# Substitutions in a minibinder against uracil phosphoribosyltransferase

The target is a bacterial uracil phosphoribosyltransferase, an enzyme that recycles uracil into UMP.

Target sequence: MSKLNYHLVNHPFITDSLAHLRNKKTKLQKFRRHSNQICQFLFAEAIRGLHFQNCQIETPLTKTTAQKLKEEVVVIPVLRSGLAMLFGAMQLLPKSRVGFVGLERDEQTAKARKYYWKLPTISQNNIVIVTDPMLATGGSAAHVLQELVKEKPKQIRLVCVVAAPEGVKLINKRFPQVEIFTAALDEKLNDKFYIVPGLGDYGDRYFGT

The site spans helices, strands and loops, and mixes hydrophobic side chains with charged ones and exposed backbone. The 67-residue binder meets it with two helices.

Starting binder: HEDYEEAKIKLEFYKRLLEQVKALKKESKGNKKAYKDFKIVEKFLKMQIKELKDAFTEEELEEIENL

Folding the sequences together gives this model.
Amino acid sequence: MSKLNYHLVNHPFITDSLAHLRNKKTKLQKFRRHSNQICQFLFAEAIRGLHFQNCQIETPLTKTTAQKLKEEVVVIPVLRSGLAMLFGAMQLLPKSRVGFVGLERDEQTAKARKYYWKLPTISQNNIVIVTDPMLATGGSAAHVLQELVKEKPKQIRLVCVVAAPEGVKLINKRFPQVEIFTAALDEKLNDKFYIVPGLGDYGDRYFGT
Amino acid sequence: HEDYEEAKIKLEFYKRLLEQVKALKKESKGNKKAYKDFKIVEKFLKMQIKELKDAFTEEELEEIENL
């Protein structure tokens, strides 16, 4: 069994929220609430190691030097479902710039191709966070990552809610420099490439479609 | 006060995303899948902005925007 490289993000609130996300009976408003909560904890872990800048502040007692986070993060949701992950985490990264990427199947070849690609300027000073709540085969994430490495950011981190071992293995092999953060590593993909036990279609459950 | 500042952060974020999504939807004319996806996201963002604004009076919204 090959060794998988990923960060399993553990917290009692992640465990609790994940149960609600998996439950097929969870209604739209409750799904959104638990999605927003779990994504806050995922992003809190995914931004570890960000850089600080010194600043002068005044407490009620005295002036002192403190540290504030540098604004170095660019967030790139894999549309449509990856955008759902930002609504929970926006208070943590309210000034981050957001790119948009989407993939479609070429009707003649049946191969994936990008159907739109709109990124802010990315440089070696940026940490790029890609969001994709369901890392299944890893094919969509790999396509996005293949293009993002060309921009030569400081670092790329992939944040998902649930992942299958197959997807993690693919990203580890093709992009060993990319860190993966997930709330769960599920058992497998089924014969239709759905994550099992999974939670269904994240985008449909979040957006109400 | 804190409720107002939190509302301002959410509103600014939603409005910024909505502007981006509107531009991308227009740019995606002629691509049915992209247009459909952006239309769904646009509708969602408009609903979120409306729901957030509906929680406040016009006077409160003016105060929030001036923070």

All structures and effects on binding here are computed, and none has been tested experimentally. Each mutant is compared with the parent sequence, the best design up to that point. Substitutions are always in the binder; Arg32 and all residues numbered 79 or higher belong to the target.

## Lys36→Arg

Q: Lys36, in helix 2, has no consistent contact with the target. What does arginine do here?

A: The substitution is predicted to be tolerated, and the parent sequence stays. Arg36 keeps the positive charge and likewise finds no lasting partner.

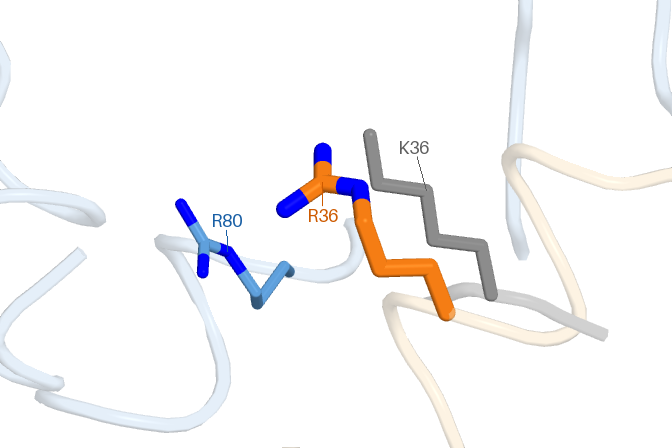
Lys36→Arg with target Arg80, showing the old side chain in gray, the new one in orange and target residues in blue. Each close-up shows one of several predicted models, with close polar atoms joined by dashes; the text goes by what most predictions agree on, which may be fewer bonds.

## Ile40→Thr

Q: Ile40, in helix 2, rests against target Thr209. How does a smaller, more polar residue fare?

A: Predicted binding is essentially unchanged. Thr40 touches Phe207 instead, as does binder Val41, and binder Asp37 gains a salt bridge to Arg80. These contacts may offset the one lost.

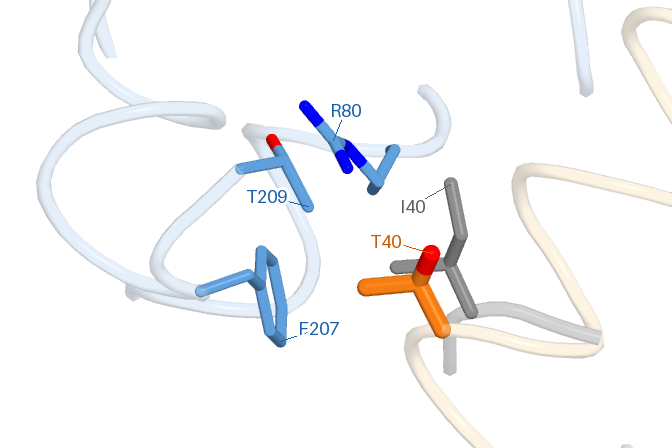
Ile40→Thr with target Arg80, Phe207 and Thr209.

## Glu6→Val + Ala34→Gly

Q: Glu6, in helix 1, grazes target Gln91, while Ala34, in helix 2, sits against Tyr115 and Tyr116. What follows from replacing both?

A: The modelled interface holds steady. Val6 remains marginal, Gly34 only brushes Tyr115, and binder Val41 reaches Phe207. The alanine's methyl group seems dispensable in this combination.

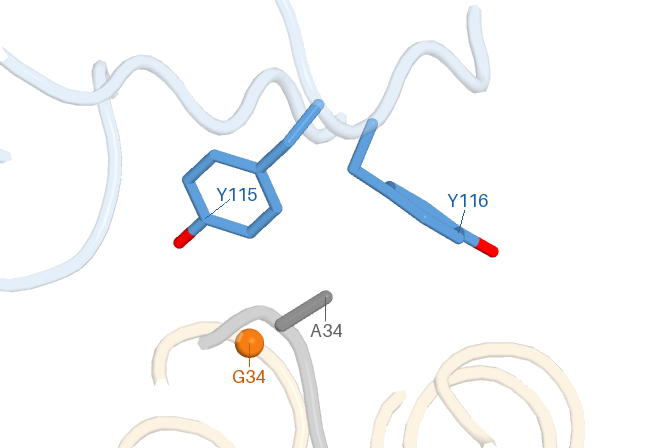
Ala34→Gly with target Tyr115 and Tyr116.

## Leu17→Val

Q: Leu17, in helix 1, contacts target Val98. Does shortening it matter?

A: The mutant is predicted to bind about as well as the parent sequence. Val17 only skims Phe87 and Phe100, and binder Tyr14 loses contact with Phe87. Position 17 apparently has some latitude in size.

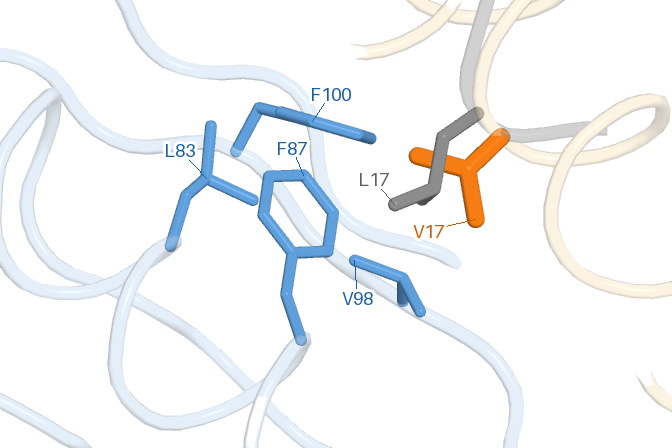
Leu17→Val with target Leu83, Phe87, Val98 and Phe100.

## Phe13→Ile + Lys33→Leu

Q: Phe13, in helix 1, lies against target Leu86 and Met90; Lys33, in helix 2, lies along Glu104 and Tyr115. What happens with two aliphatic replacements?

A: The pair is predicted to be tolerated. Ile13 meets Met90 and Pro94, and Leu33 keeps only Glu104. Binder Leu17 moves from Val98 to Met90 as Lys10 leaves it. Isoleucine may be bulky enough to keep this hydrophobic patch covered.

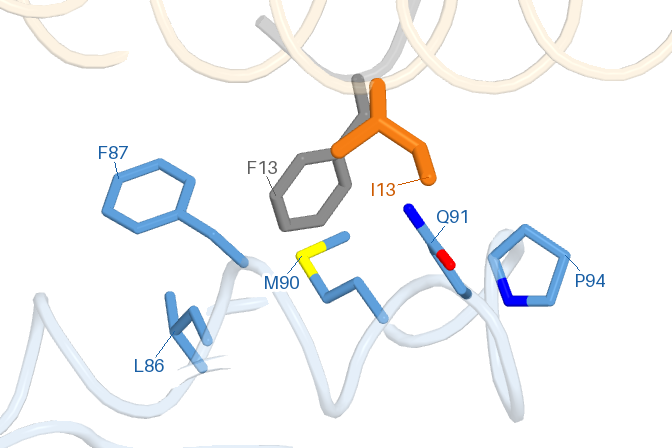
Phe13→Ile with target Leu86, Phe87, Met90 and Pro94.

## Phe44→Thr

Q: Phe44, in helix 2, nestles among target Arg32, Phe87, Tyr206 and Phe207. What is the effect of threonine?

A: It is predicted to diminish binding, so the parent sequence stays. Thr44 retains Phe87 and Phe207 but loses Arg32 and Tyr206. Although binder Gln48 now touches Phe87, a small polar residue probably cannot fill this largely aromatic pocket as a ring does.

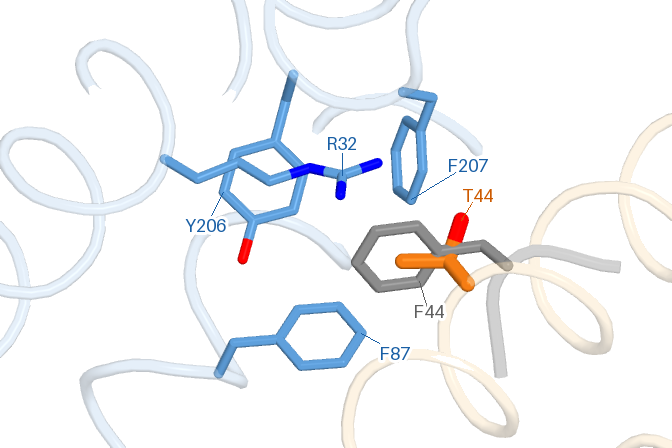
Phe44→Thr with target Arg32, Phe87, Tyr206 and Phe207.

## Leu17→Ile + Lys33→Arg + Phe38→His

Q: Leu17 touches target Val98, Lys33 touches Glu104 and Tyr115, and Phe38, in helix 2, touches Leu79 and Tyr116. How does the triple mutant compare?

A: Predicted binding hardly moves. Ile17 adds Phe87 and Phe100, whereas Arg33 has no regular partner and His38 only grazes Leu79. Gains in one helix may balance losses in the other.

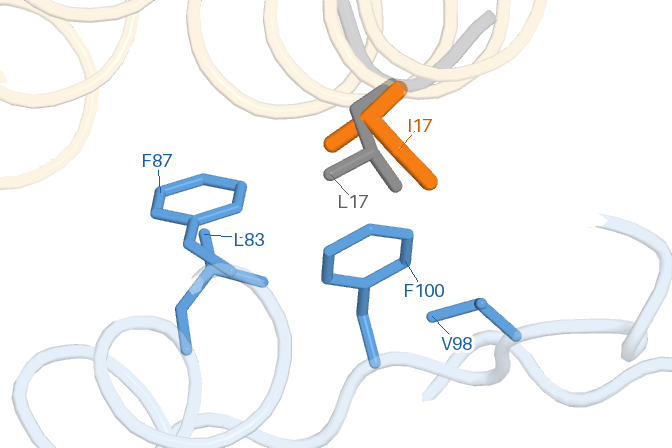
Leu17→Ile with target Leu83, Phe87, Val98 and Phe100.

## Tyr14→Phe + Gln48→Met

Q: Tyr14, in helix 1, leans on target Phe87 and Met90; Gln48, in helix 2, has no persistent contact. What if both become less polar?

A: The change is predicted to be neutral. Phe14 keeps only Met90, Met48 remains unengaged, and binder Ile40 loses Thr209. The tyrosine hydroxyl appears inessential here.

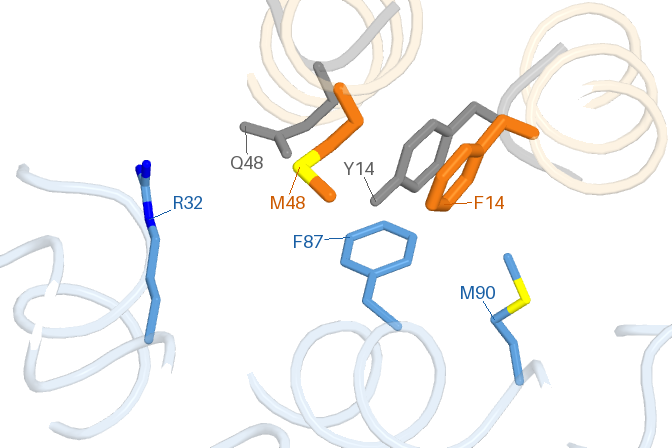
Tyr14→Phe + Gln48→Met with target Arg32, Phe87 and Met90.

## Gln20→Ile + Ile40→Tyr

Q: Gln20, in helix 1, hydrogen-bonds to the backbone of target Val98 and touches Phe100, while Ile40 meets Thr209. What does this pair do?

A: The modelled interface deteriorates, and the pair is dropped. Phe100 and Thr209 remain in contact, but isoleucine's side chain cannot form the hydrogen bond. Nearby, binder Arg16 loses its bond to Pro94, Leu17 loses Val98 and Val21 loses Phe100. A loosened helix 1 is a plausible cause, though Tyr40 may contribute.

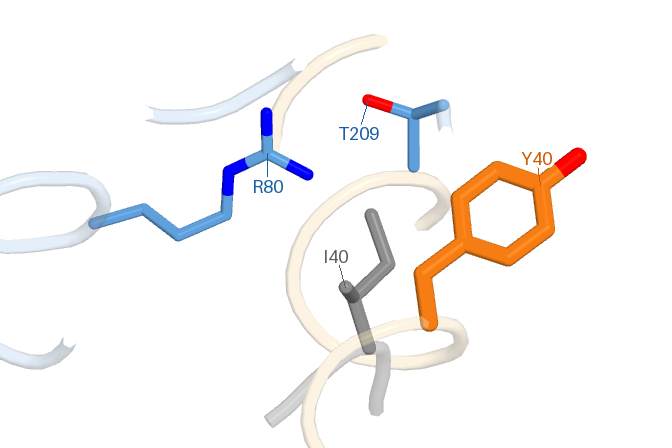
Ile40→Tyr with target Arg80 and Thr209.

## Leu11→Phe + Met47→Glu

Q: Leu11, in helix 1, makes no regular target contact, and Met47, in helix 2, just brushes target Arg32. What comes of changing them?

A: The mutant is predicted to bind more tightly and becomes the parent sequence. Neither new residue holds a contact with the target, so the contacts do not explain the gain. Glu47 might suit the positive charge of Arg32, but no salt bridge appears.

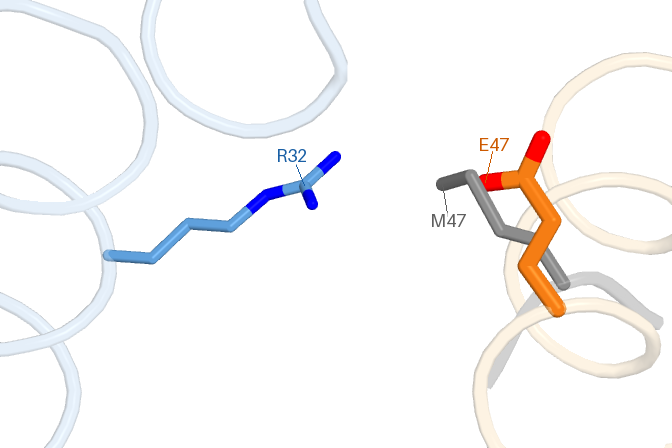
Met47→Glu with target Arg32.

## Leu24→Asn

Q: Leu24, in helix 1, lies against target Phe100 and Lys118. How does a polar amide compare?

A: Asparagine is predicted to stabilize the complex and is carried forward. Asn24 hydrogen-bonds to Tyr116 and Lys118 and rests against Tyr116, while binder Phe38 picks up Phe100. The gain probably comes from adding polar bonds that leucine cannot make while Phe100 stays covered.

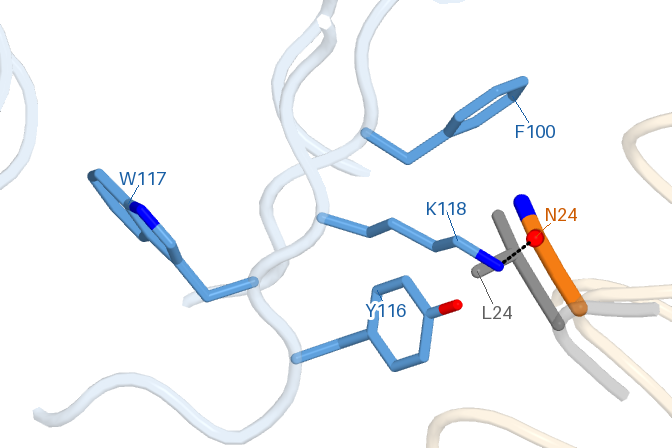
Leu24→Asn with target Phe100, Tyr116, Trp117 and Lys118.

## Lys10→Ala + Lys36→Arg + Phe56→Tyr

Q: Lys10, in helix 1, touches target Met90; Lys36 and the loop residue Phe56 have no lasting target partners. What do these substitutions do together?

A: They are predicted to boost binding, and all three join the parent sequence. Ala10 keeps Met90, Tyr56 stays unengaged, and Arg36 sits near the similarly charged Arg80. Binder Ile9 gains Gln91, and Asp37 forms a salt bridge with Arg80. A smaller residue 10 may let helix 1 settle closer, but no substitution can be credited individually, and Lys36→Arg alone was neutral earlier.

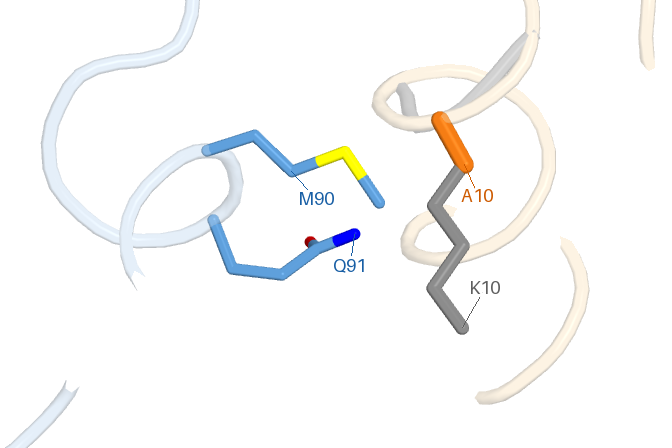
Lys10→Ala with target Met90 and Gln91.

## Phe38→Ile + Gln48→Leu

Q: Phe38 now contacts target Leu79, Phe100 and Tyr116, while Gln48 grazes Arg32. What is the result of making both aliphatic?

A: The mutant is predicted to bind much more weakly and is set aside. Ile38 trades its former partners for Tyr115, Leu48 meets Phe87, and binder Glu6 and Ile9 lose Gln91. Since histidine was tolerated at 38 in an earlier combination, a flat ring may matter there, though Leu48 could share the blame.

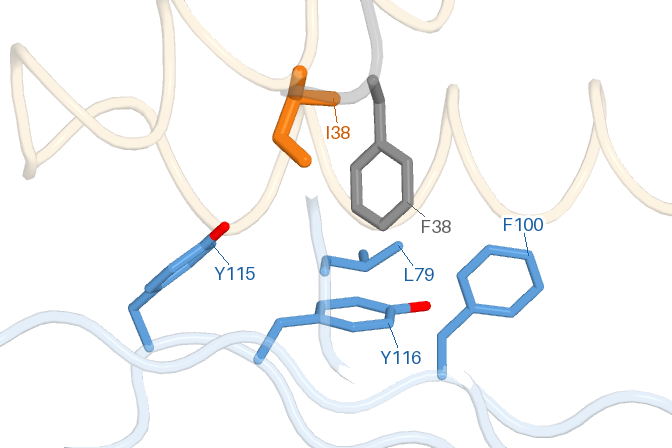
Phe38→Ile with target Leu79, Phe100, Tyr115 and Tyr116.

## Leu45→Phe

Q: Leu45, in helix 2, rests on target Phe87. What does a larger hydrophobic residue do?

A: It is predicted to be severely damaging, so leucine stays. Phe45 loses Phe87 and only skims Leu86, and binder Glu6 and Ile9 lose Gln91. A new salt bridge from binder Glu47 to Arg32 does not compensate. The ring probably fits poorly and shifts the binder.

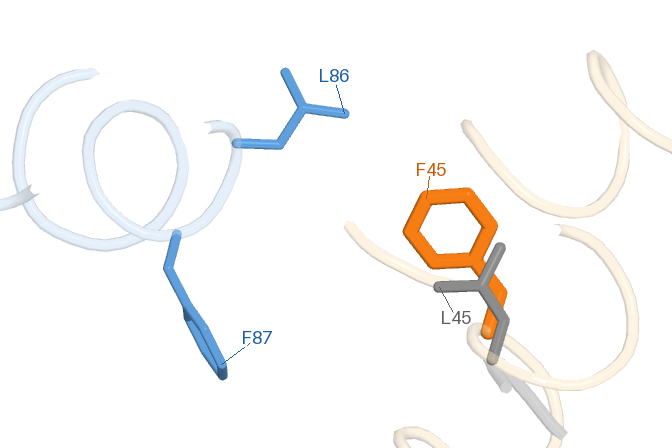
Leu45→Phe with target Leu86 and Phe87.

## Glu27→His + Arg36→Lys + Ile40→Lys

Q: Glu27, in helix 1, forms a salt bridge with target Lys118; Arg36 lies near Arg80; and Ile40 touches Arg80, Phe207 and Thr209. How does this set fare?

A: It is predicted to destabilize the complex greatly and is not kept. His27 only brushes Lys118, Lys36 is unengaged, and Lys40 replaces packing with a positive charge beside Arg80. The Gln91 contacts also vanish. Repulsion and the lost salt bridge are likely causes, but their shares cannot be separated.

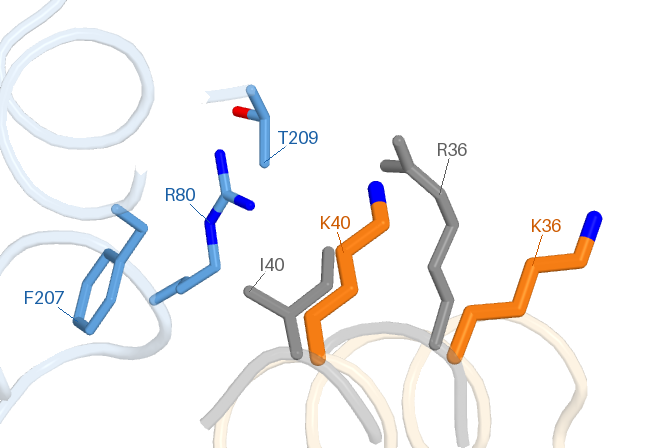
Arg36→Lys + Ile40→Lys with target Arg80, Phe207 and Thr209.

## Ile9→Met + Phe13→Ala

Q: In helix 1, Ile9 touches target Gln91 and Pro94, and Phe13 now spans Leu86, Phe87, Met90 and Pro94. What happens when both are replaced?

A: The pair is predicted to diminish binding and is dropped. Met9 keeps only Pro94, Ala13 scarcely reaches Met90 and Pro94, and binder Glu6 and Ala10 lose their contacts. Given that isoleucine was tolerated at 13, lost bulk seems a likelier cause than lost aromaticity, although Met9 may contribute.

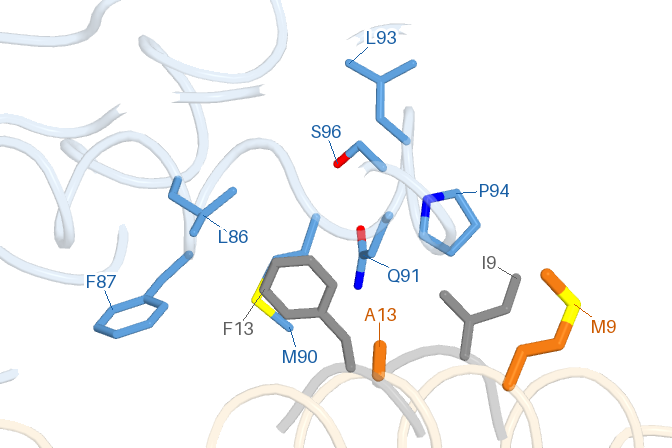
Ile9→Met + Phe13→Ala with target Leu86, Phe87, Met90, Gln91 and Pro94.

## Val41→Ser + Phe44→Asp

Q: Val41, in helix 2, contacts target Leu83 and Phe207, beside Phe44 in its pocket of Arg32, Phe87, Tyr206 and Phe207. How do polar replacements perform?

A: The modelled interface deteriorates sharply, and the parent sequence stays. Ser41 only grazes Arg80 and Leu83, Asp44 loses Phe87 and Tyr206, and the Gln91 contacts disappear. Binder Asp44 and Glu47 both form salt bridges with Arg32, and Gln48 hydrogen-bonds to Tyr206. As with Thr44, polar groups seem a poor exchange for hydrophobic packing here.

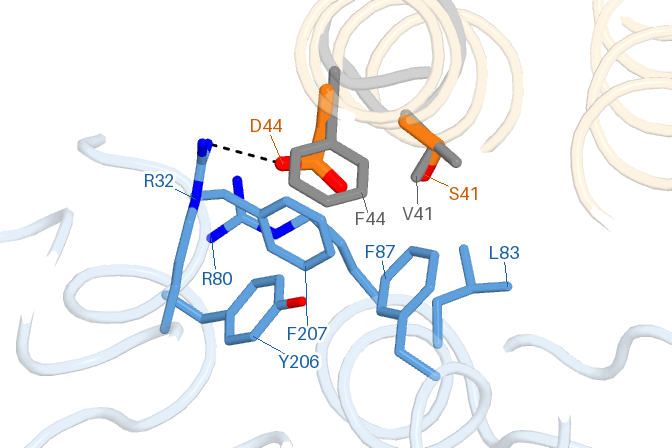
Val41→Ser + Phe44→Asp with target Arg32, Leu83, Phe87, Tyr206 and Phe207.

## Arg16→Lys

Q: Arg16, in helix 1, hydrogen-bonds to the backbone of target Pro94 and Ser96. What changes with lysine?

A: The substitution is predicted to be tolerated, with no gain, so arginine stays. Lys16 only brushes Lys95 and Ser96, and binder Phe13 loses Pro94. These hydrogen bonds may add little, perhaps because water can replace them.

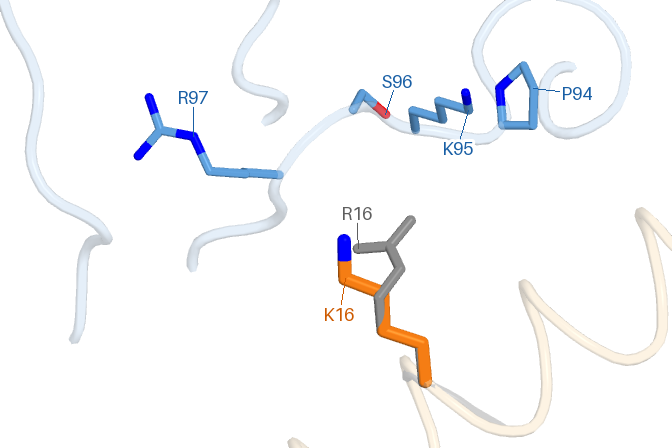
Arg16→Lys with target Pro94, Lys95, Ser96 and Arg97.

## The final design

The best design carries Lys10→Ala + Leu11→Phe + Leu24→Asn + Lys36→Arg + Met47→Glu + Phe56→Tyr. It is predicted to bind far more tightly than the starting binder, and its interface is modelled with confidence.

Final binder: HEDYEEAKIAFEFYKRLLEQVKANKKESKGNKKAYRDFKIVEKFLKEQIKELKDAYTEEELEEIENL

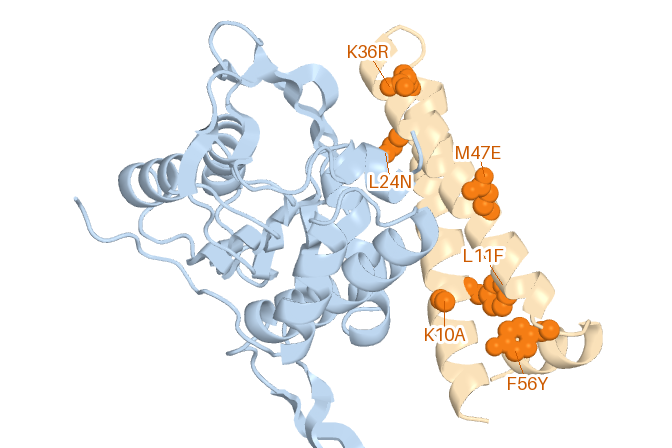
The final complex, with the target in pale blue, the binder in pale orange and side chains that differ from the start as orange spheres.

## What this target wants from a binder

The predictions favor a closely fitted hydrophobic core. Single substitutions support phenylalanine at binder position 44, among target Phe87, Tyr206 and Phe207, and leucine at 45, against Phe87. Combined substitutions suggest hydrophobic bulk at 13 over Met90, a ring at 38 near Leu79 and Phe100, and a nonpolar residue at 41 against Leu83. Position 17 accepts leucine, isoleucine or valine.

Around that core, the predictions favor polar partners. The clearest is binder Asn24, bonding to target Tyr116 and Lys118. With less certainty, they favor keeping Gln20 on the Val98 backbone, Glu27 opposite Lys118 and Asp37 opposite Arg80. Ala10, Phe11, Arg36, Glu47 and Tyr56 are supported only as members of their groups.

The predictions disfavor small polar residues at 44 and phenylalanine at 45. Alanine at 13, isoleucine at 20 or 38, and lysine at 40 are also suspect, though each was tried only in combination. A new salt bridge is not expected to make up for disrupted packing in the core.